Reshaping a minibinder against a phage integrase

A proline, set in a loop just ahead of a helix, marked the site studied here on a phage integrase protein from Pseudomonas savastanoi. Strands and further loops completed the surface, which faced a helical minibinder of 66 residues.

Target sequence, possibly a single domain of the protein: MTFSIKSFIATNGNGERFSLLLDAREEGIPMYYPTIFVSHEMRENHTHQTQQSALHGIRRLCQWESERGLLVEEKLANGELLQPHEIADLAAHVRTSRMGKKGEAISAEKFNIYWLYIRRYIAWLTDRLLPNRDSIHMRKLVEDQAERLKKRELKRGASRARKKQRLLVNAN

Starting binder: MDREELLEHLEVLIDIFRTYFGNPEQLEKLEARVEYIKENEPSPEEARRYLIKFWKEMEEGFEENR

Here is the predicted structure of the unmutated complex.
Amino acid sequence: MTFSIKSFIATNGNGERFSLLLDAREEGIPMYYPTIFVSHEMRENHTHQTQQSALHGIRRLCQWESERGLLVEEKLANGELLQPHEIADLAAHVRTSRMGKKGEAISAEKFNIYWLYIRRYIAWLTDRLLPNRDSIHMRKLVEDQAERLKKRELKRGASRARKKQRLLVNAN
Amino acid sequence: MDREELLEHLEVLIDIFRTYFGNPEQLEKLEARVEYIKENEPSPEEARRYLIKFWKEMEEGFEENR
């Protein structure tokens, strides 16, 4: 029982490739908002490969929602934003290997790709579904959500420099 | 599945078809089907079966073109 990604060749005369995120729990019916996101927000400006990367990220979001018994779409439609602890939990979930063995993390590069498209998708959902988005108060909260999501990107250079410096100190 | 959820899913199937399939006769048939559902109120089980059937028909069309 999972979510799957399937690729097709369009018959609109261009040989265009596209992909859909399918709900295997519902006999492979396309997921509503992920489909609209790809077809309306990505299709004109992004390659098929980039669209697939986005769907892989969104698939991990959907798996997290299923495991936690929540739906981001419903939270947003009800005027609720993701809480800091939910954002942290989601990031940890996305960092975990799909094989699931012993809690191994995926690479920083792969995580950042998935996380970028999860952030864009959540921002897009927020823009579509959140009531009262135009109020000054709600706009600040939406900006806070986006900033908290962005801060979960993995930083590469600083960690390596600190590790090398620590090793030099301990060489004594 | 309630009626609004069914209509939302049917609209995304229509969107997929309009965007990627390029067959106006088939699109008209699907749009007429959506209008029929808007005028009628199928049970939740009927609605779910209807949605699955629509998708399977569309999916087969794309697979035939590989």

All structures were computed rather than measured, as was every verdict on whether a mutation strengthened binding, weakened it or left it alone. Each trial mutated the best design so far and was compared with it, and only improvements were carried forward. Mutated residues always belonged to the binder, and the partners they touched to the target.

Trial 1. Two mutations in the first helix were paired, p.Glu8Ala and p.Tyr20Leu. Glu8 had rested against target Tyr32, while Tyr20 touched Ala10, Glu16, Phe18, Ser39 and Arg43 and made backbone hydrogen bonds with Thr11 and Asn12. Computed binding went up, and both were kept. Ala8 still met Tyr32, and Leu20 retained Ala10, Phe18 and the backbone bonds. Binder His9 gained a hydrogen bond to the backbone of target Pro30, while binder Asp15 lost its own to Ser39 and His40. Smaller side chains may have let the helix settle differently, though neither mutation could be credited alone.

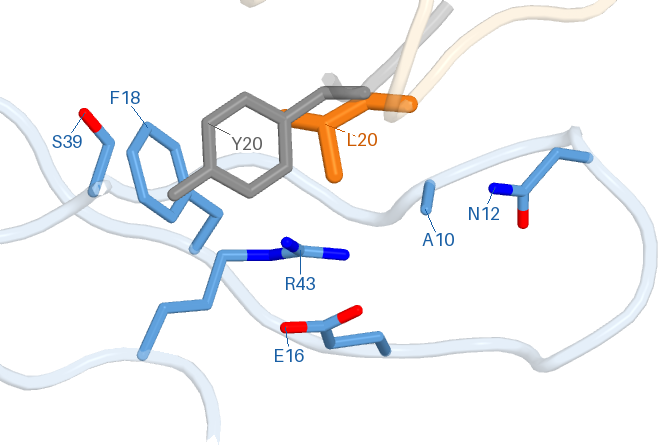
p.Tyr20Leu near target Ala10, Phe18 and Arg43, with the old side chain gray, the new one orange and target residues blue. Dashes in these pictures mark polar contacts in a single prediction; only those that persist from model to model count as bonds in the text.

Trial 2. The mutations were p.Thr19Glu in the first helix and p.Gly22Asp in the following loop. Thr19 had a backbone hydrogen bond to target Asn12, and Gly22 only grazed Thr11 and Asn12. The variant was a better predicted binder and became the best design so far. Glu19 kept the bond and added a salt bridge to Arg43, while Asp22 made a backbone hydrogen bond to Thr11. Either new interaction could have helped.

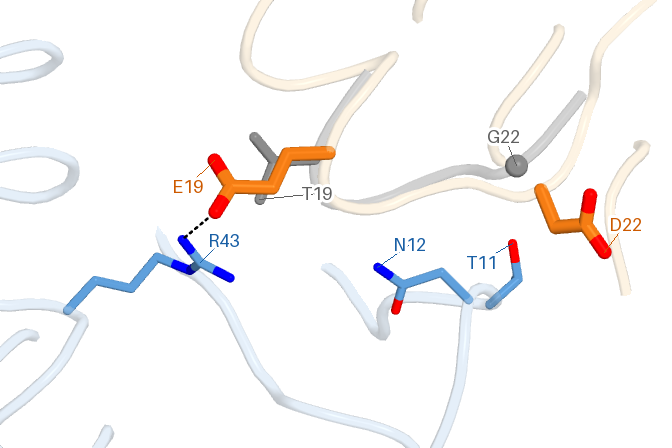
p.Thr19Glu and p.Gly22Asp beside target Thr11, Asn12 and Arg43.

Trial 3. In the first helix, p.Leu13Phe replaced a leucine lying against target Pro30, and p.Glu19Asp shortened the acid paired with Arg43. This design ranked lower. Asp19 preserved both the salt bridge and the bond to Asn12. Phe13 reached Ile29 as well as Pro30, but binder His9 lost its hydrogen bond, suggesting that the ring disturbed the local fit.

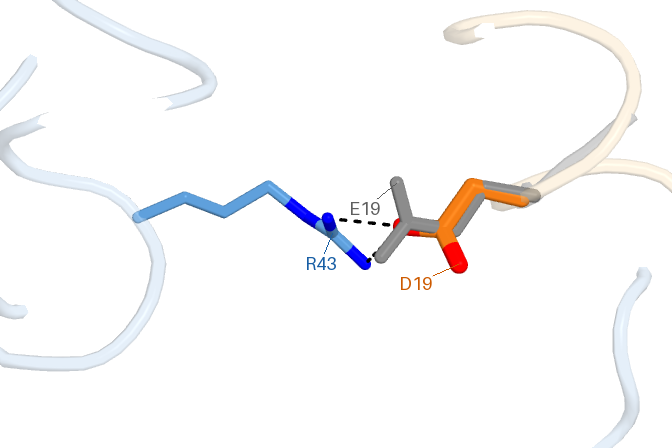
p.Glu19Asp beside target Arg43.

Trial 4. Here p.Leu20Ile altered the residue against target Ala10 and Phe18, and p.Asn65Leu altered a tail residue touching Thr11. Together they were predicted to be neutral. Ile20 added Glu16 and Arg43 contacts and shifted its backbone bonding from Thr11 and Asn12 to Asn14. Leu65 lay along Ser7, Phe8, Ile9 and Arg17, but binder Glu19 lost its bond to Asn12. Gains and losses may have cancelled.

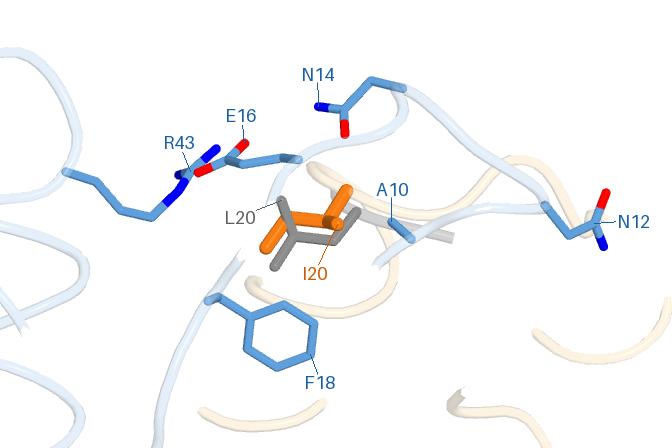
p.Leu20Ile among target Ala10, Asn14, Glu16, Phe18 and Arg43.

Trial 5. This trial combined p.Ile16Met in the first helix with p.Leu51Tyr in the third. Ile16 had touched target Phe18, and Leu51 had touched Ile29. Computed binding went down. Met16 met target Leu20 instead, and Tyr51 stayed on Ile29. Binder Ala8, His9 and Val12 each lost a contact, so a longer or bulkier side chain may have nudged the first helix.

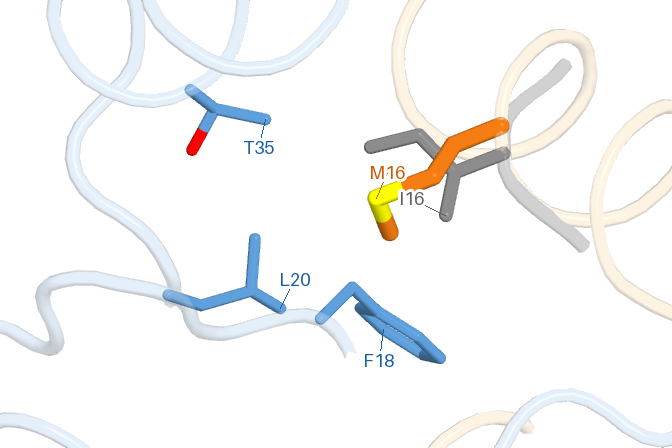
p.Ile16Met near target Phe18, Leu20 and Thr35.

Trial 6. On its own, p.Leu13Val shortened the side chain resting on target Pro30. The design ranked far lower, and no reliable bound arrangement emerged. Valine has less reach than leucine and is less comfortable in a helix, and either could explain the result.

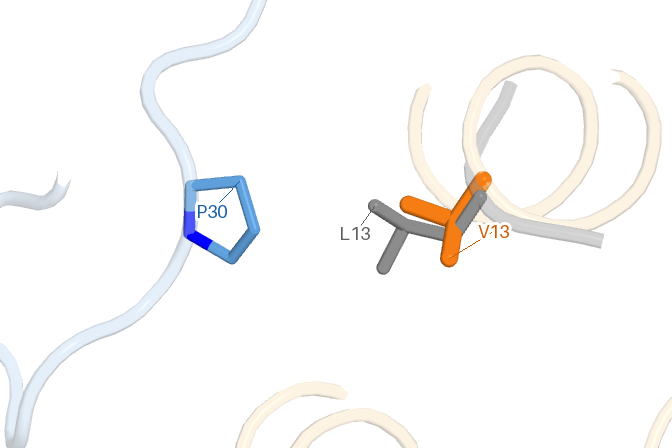
p.Leu13Val beside target Pro30.

Trial 7. With p.Leu20Met came p.Leu51Asn, changing the leucines that met target Ala10 and Phe18, and Ile29, respectively. The pair was predicted to be strongly deleterious. Met20 kept the old contacts and added Arg43, whereas Asn51 hardly reached Ile29. A small polar amide was a poor match for that hydrocarbon surface and seemed the likelier cause.

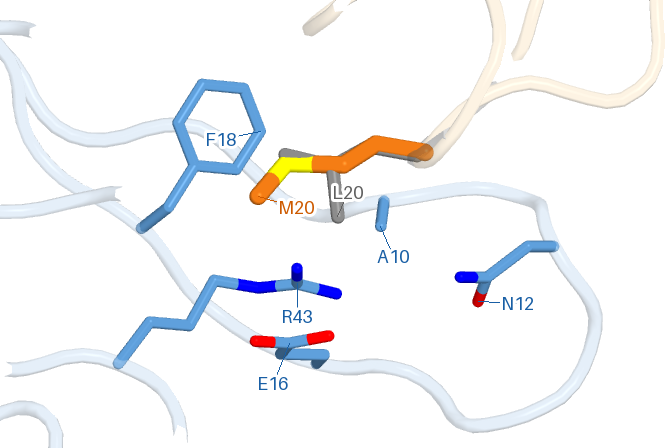
p.Leu20Met near target Ala10, Phe18 and Arg43.

Trial 8. In the second helix, p.Leu27Val changed a residue with no steady target contact, while in the third, p.Glu59Lys reversed a charge paired with target Lys6. Computed binding fell sharply. Val27 remained away from the target, and Lys59 only brushed Lys6. Trading a salt bridge for like charges probably hurt, although an effect of Val27 on the fold could not be excluded.

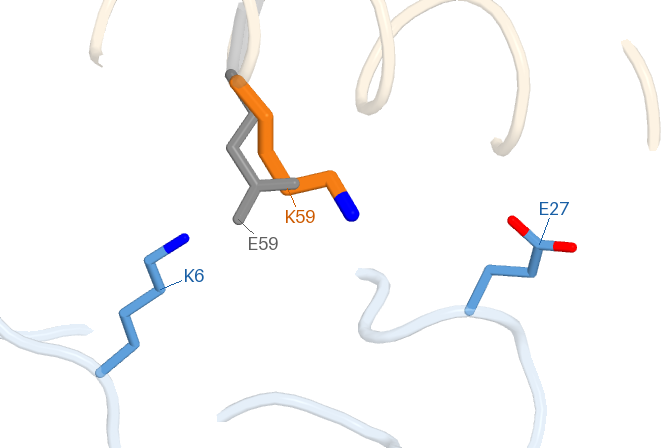
p.Glu59Lys near target Lys6 and Glu27.

Trial 9. The mutation p.Val12Ile enlarged a residue against target Tyr32, Thr35 and Ile36, and p.Phe62Leu removed a tail ring touching Phe8. The ranking hardly moved. Ile12 held Tyr32 and Ile36 but not Thr35, and Leu62 still met Phe8. Both positions appeared to tolerate another hydrophobic shape.

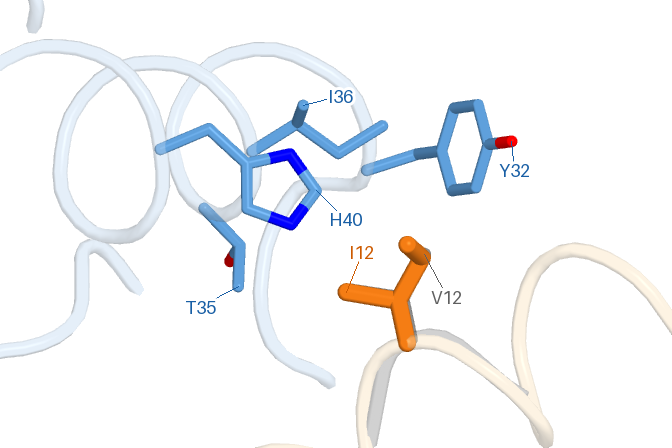
p.Val12Ile facing target Tyr32, Thr35, Ile36 and His40.

Trial 10. Next, p.Phe62Trp enlarged the ring touching target Phe8. It was predicted to be neutral. Trp62 also reached target Leu20, while binder Asn65 left Thr11. As with leucine, the result suggested that size mattered little at this position.

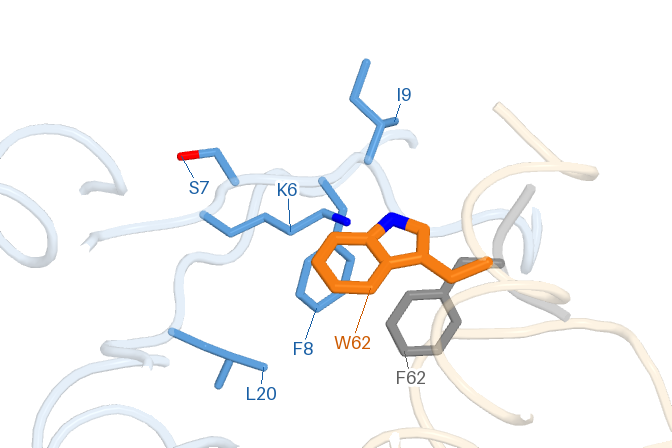
p.Phe62Trp near target Lys6, Phe8 and Leu20.

Trial 11. The pairing of p.Ile16Val and p.Leu51Trp shrank the residue on target Phe18 and enlarged the one on Ile29. The result was a far poorer predicted binder. Its placement on the target was too uncertain to assign contacts, so a gap at one position and crowding at the other remained conjectures.

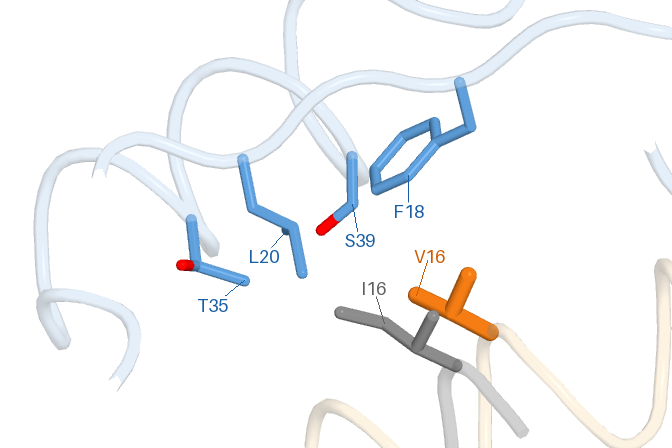
p.Ile16Val near target Phe18, Leu20, Thr35 and Ser39.

Trial 12. This time p.Leu13Phe, at target Pro30, was joined by p.Glu19Ala, which removed the acid paired with Arg43. Computed binding went down. The binder shifted: Phe13 still touched Pro30, Ala19 made only a backbone hydrogen bond to Arg43, and binder Leu20 exchanged its bonds with Thr11 and Asn12 for one with Asn14. The salt bridge may have held that end in register, but Phe13 was also present in trial 3, which ranked lower with the bridge intact.

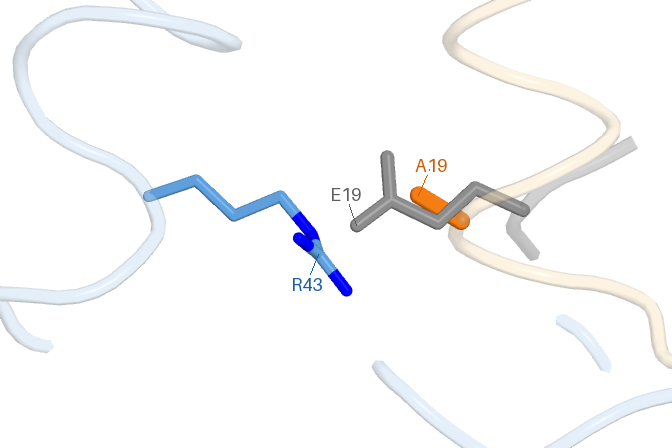
p.Glu19Ala beside target Arg43.

Trial 13. Alone, p.Leu51Met replaced the leucine against target Ile29. It was predicted to be deleterious. Met51 still touched Ile29, so the contacts offered no clear explanation. Leucine's compact, branched shape may simply have fitted best, consistent with the trials containing tyrosine, asparagine and tryptophan here.

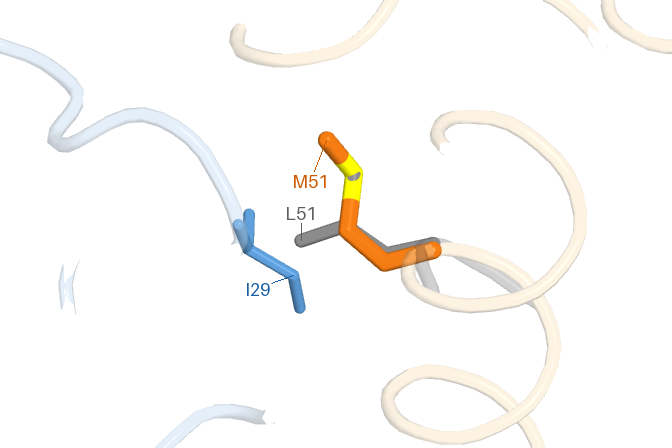
p.Leu51Met beside target Ile29.

Trial 14. In the loop after the first helix, p.Phe21Ser replaced a ring lying against target Ala10 and Thr11. The design ranked higher, and the mutation was carried forward. Ser21 hydrogen-bonded to Thr11, although binder Asp22 lost its bond there. In the binder's tail region, Gly61 gained a backbone hydrogen bond to Thr11, and Glu63 one to Ile9. The small hydroxyl probably suited the polar threonine and left room for the tail to approach the target strand.

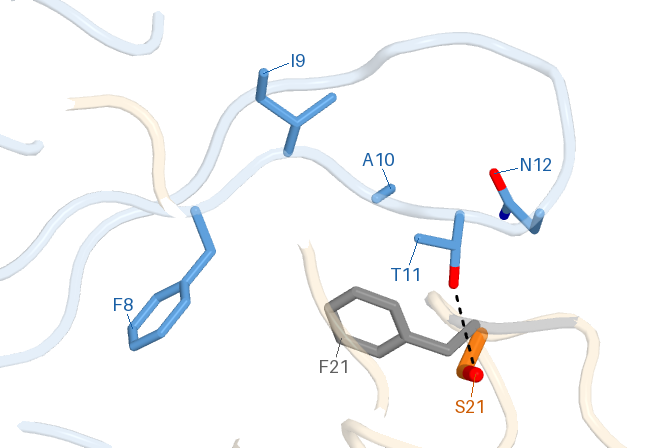
p.Phe21Ser near target Ile9, Ala10, Thr11 and Asn12.

Trial 15. The mutations were p.His9Leu and p.Glu63Asp. His9 had touched target Tyr32 and hydrogen-bonded to the Pro30 backbone, while Glu63 paired its backbone with Ile9. Computed binding dropped steeply. Asp63 kept its bond. Leu9 touched Tyr32 and Thr35, but its side chain could not hydrogen-bond, and binder Val12 lost both of those partners. Losing the histidine was therefore the more plausible cause.

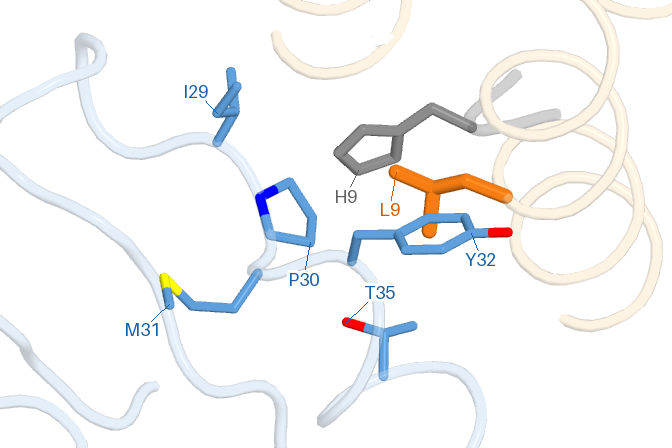
p.His9Leu near target Pro30, Tyr32 and Thr35.

Trial 16. Neither p.Asp15Glu, in the first helix, nor p.Glu41Asn, in a loop, altered a residue in steady contact with the target. Predicted binding stayed about the same. The new residues made no lasting contacts either, which probably explained the indifference.

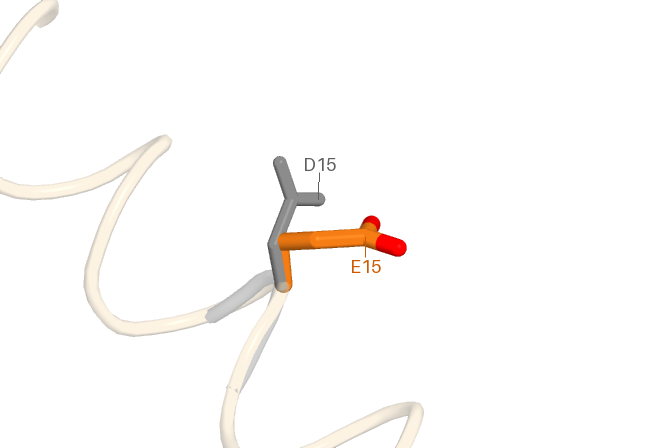
p.Asp15Glu, with no target residue close enough to be drawn.

Trial 17. Here p.His9Trp, at target Pro30 and Tyr32, was combined with p.Leu13Val, also at Pro30. The design ranked far lower. Trp9 spread over Pro30, Met31 and Tyr32 without the hydrogen bond, and Val13 had no steady target contact. Valine alone had already been strongly unfavorable in trial 6, so the tryptophan's share was unknown.

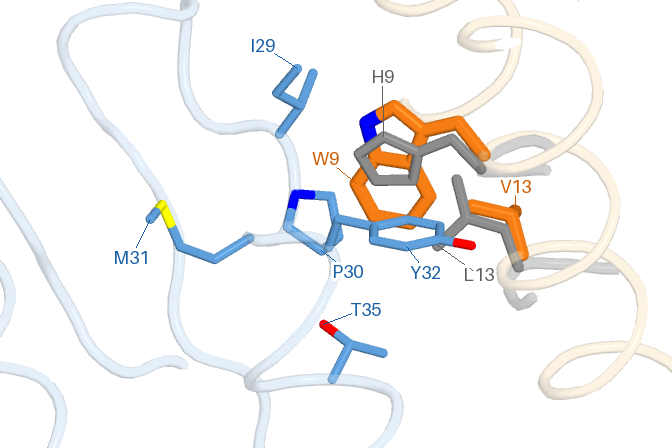
p.His9Trp and p.Leu13Val near target Ile29, Pro30, Met31 and Tyr32.

The best design overall came from trial 14 and carried p.Glu8Ala, p.Thr19Glu, p.Tyr20Leu, p.Phe21Ser and p.Gly22Asp. It was a far better predicted binder than the starting design, with a confidently modelled interface.

Final binder: MDREELLAHLEVLIDIFRELSDNPEQLEKLEARVEYIKENEPSPEEARRYLIKFWKEMEEGFEENR

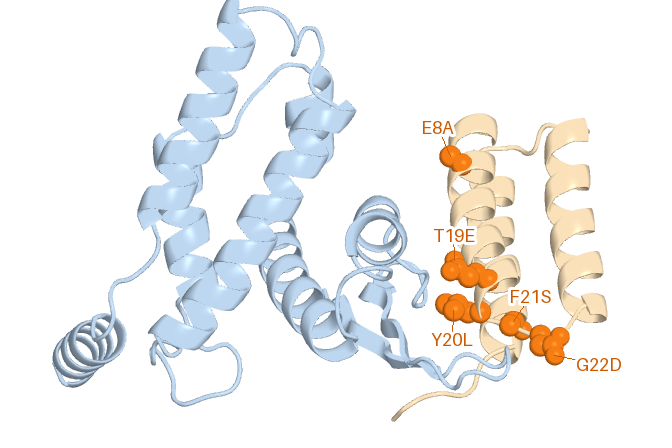
The final complex, with the target pale blue, the binder pale orange and side chains that differ from the start as orange spheres.

The predictions favored leucine at binder positions 13 and 51, against target Pro30 and Ile29, where even conservative single mutations ranked lower. Binder Trp55, never mutated, lay against the same patch and target Phe8 and Leu20. Around this center, and on evidence from paired mutations, they favored histidine at binder position 9 for the Pro30 backbone, isoleucine at 16, a branched aliphatic residue at 20 against Ala10 and Phe18, and glutamates at 19 and 59 opposite Arg43 and Lys6. At 21, serine was preferred to phenylalanine beside target Thr11. Binder positions 12 and 62 accepted the other hydrophobic residues tried. The changes to avoid, by these predictions, were shortening Leu13 or replacing Leu51, and probably also removing the His9 hydrogen bond or placing a positive charge opposite target Lys6.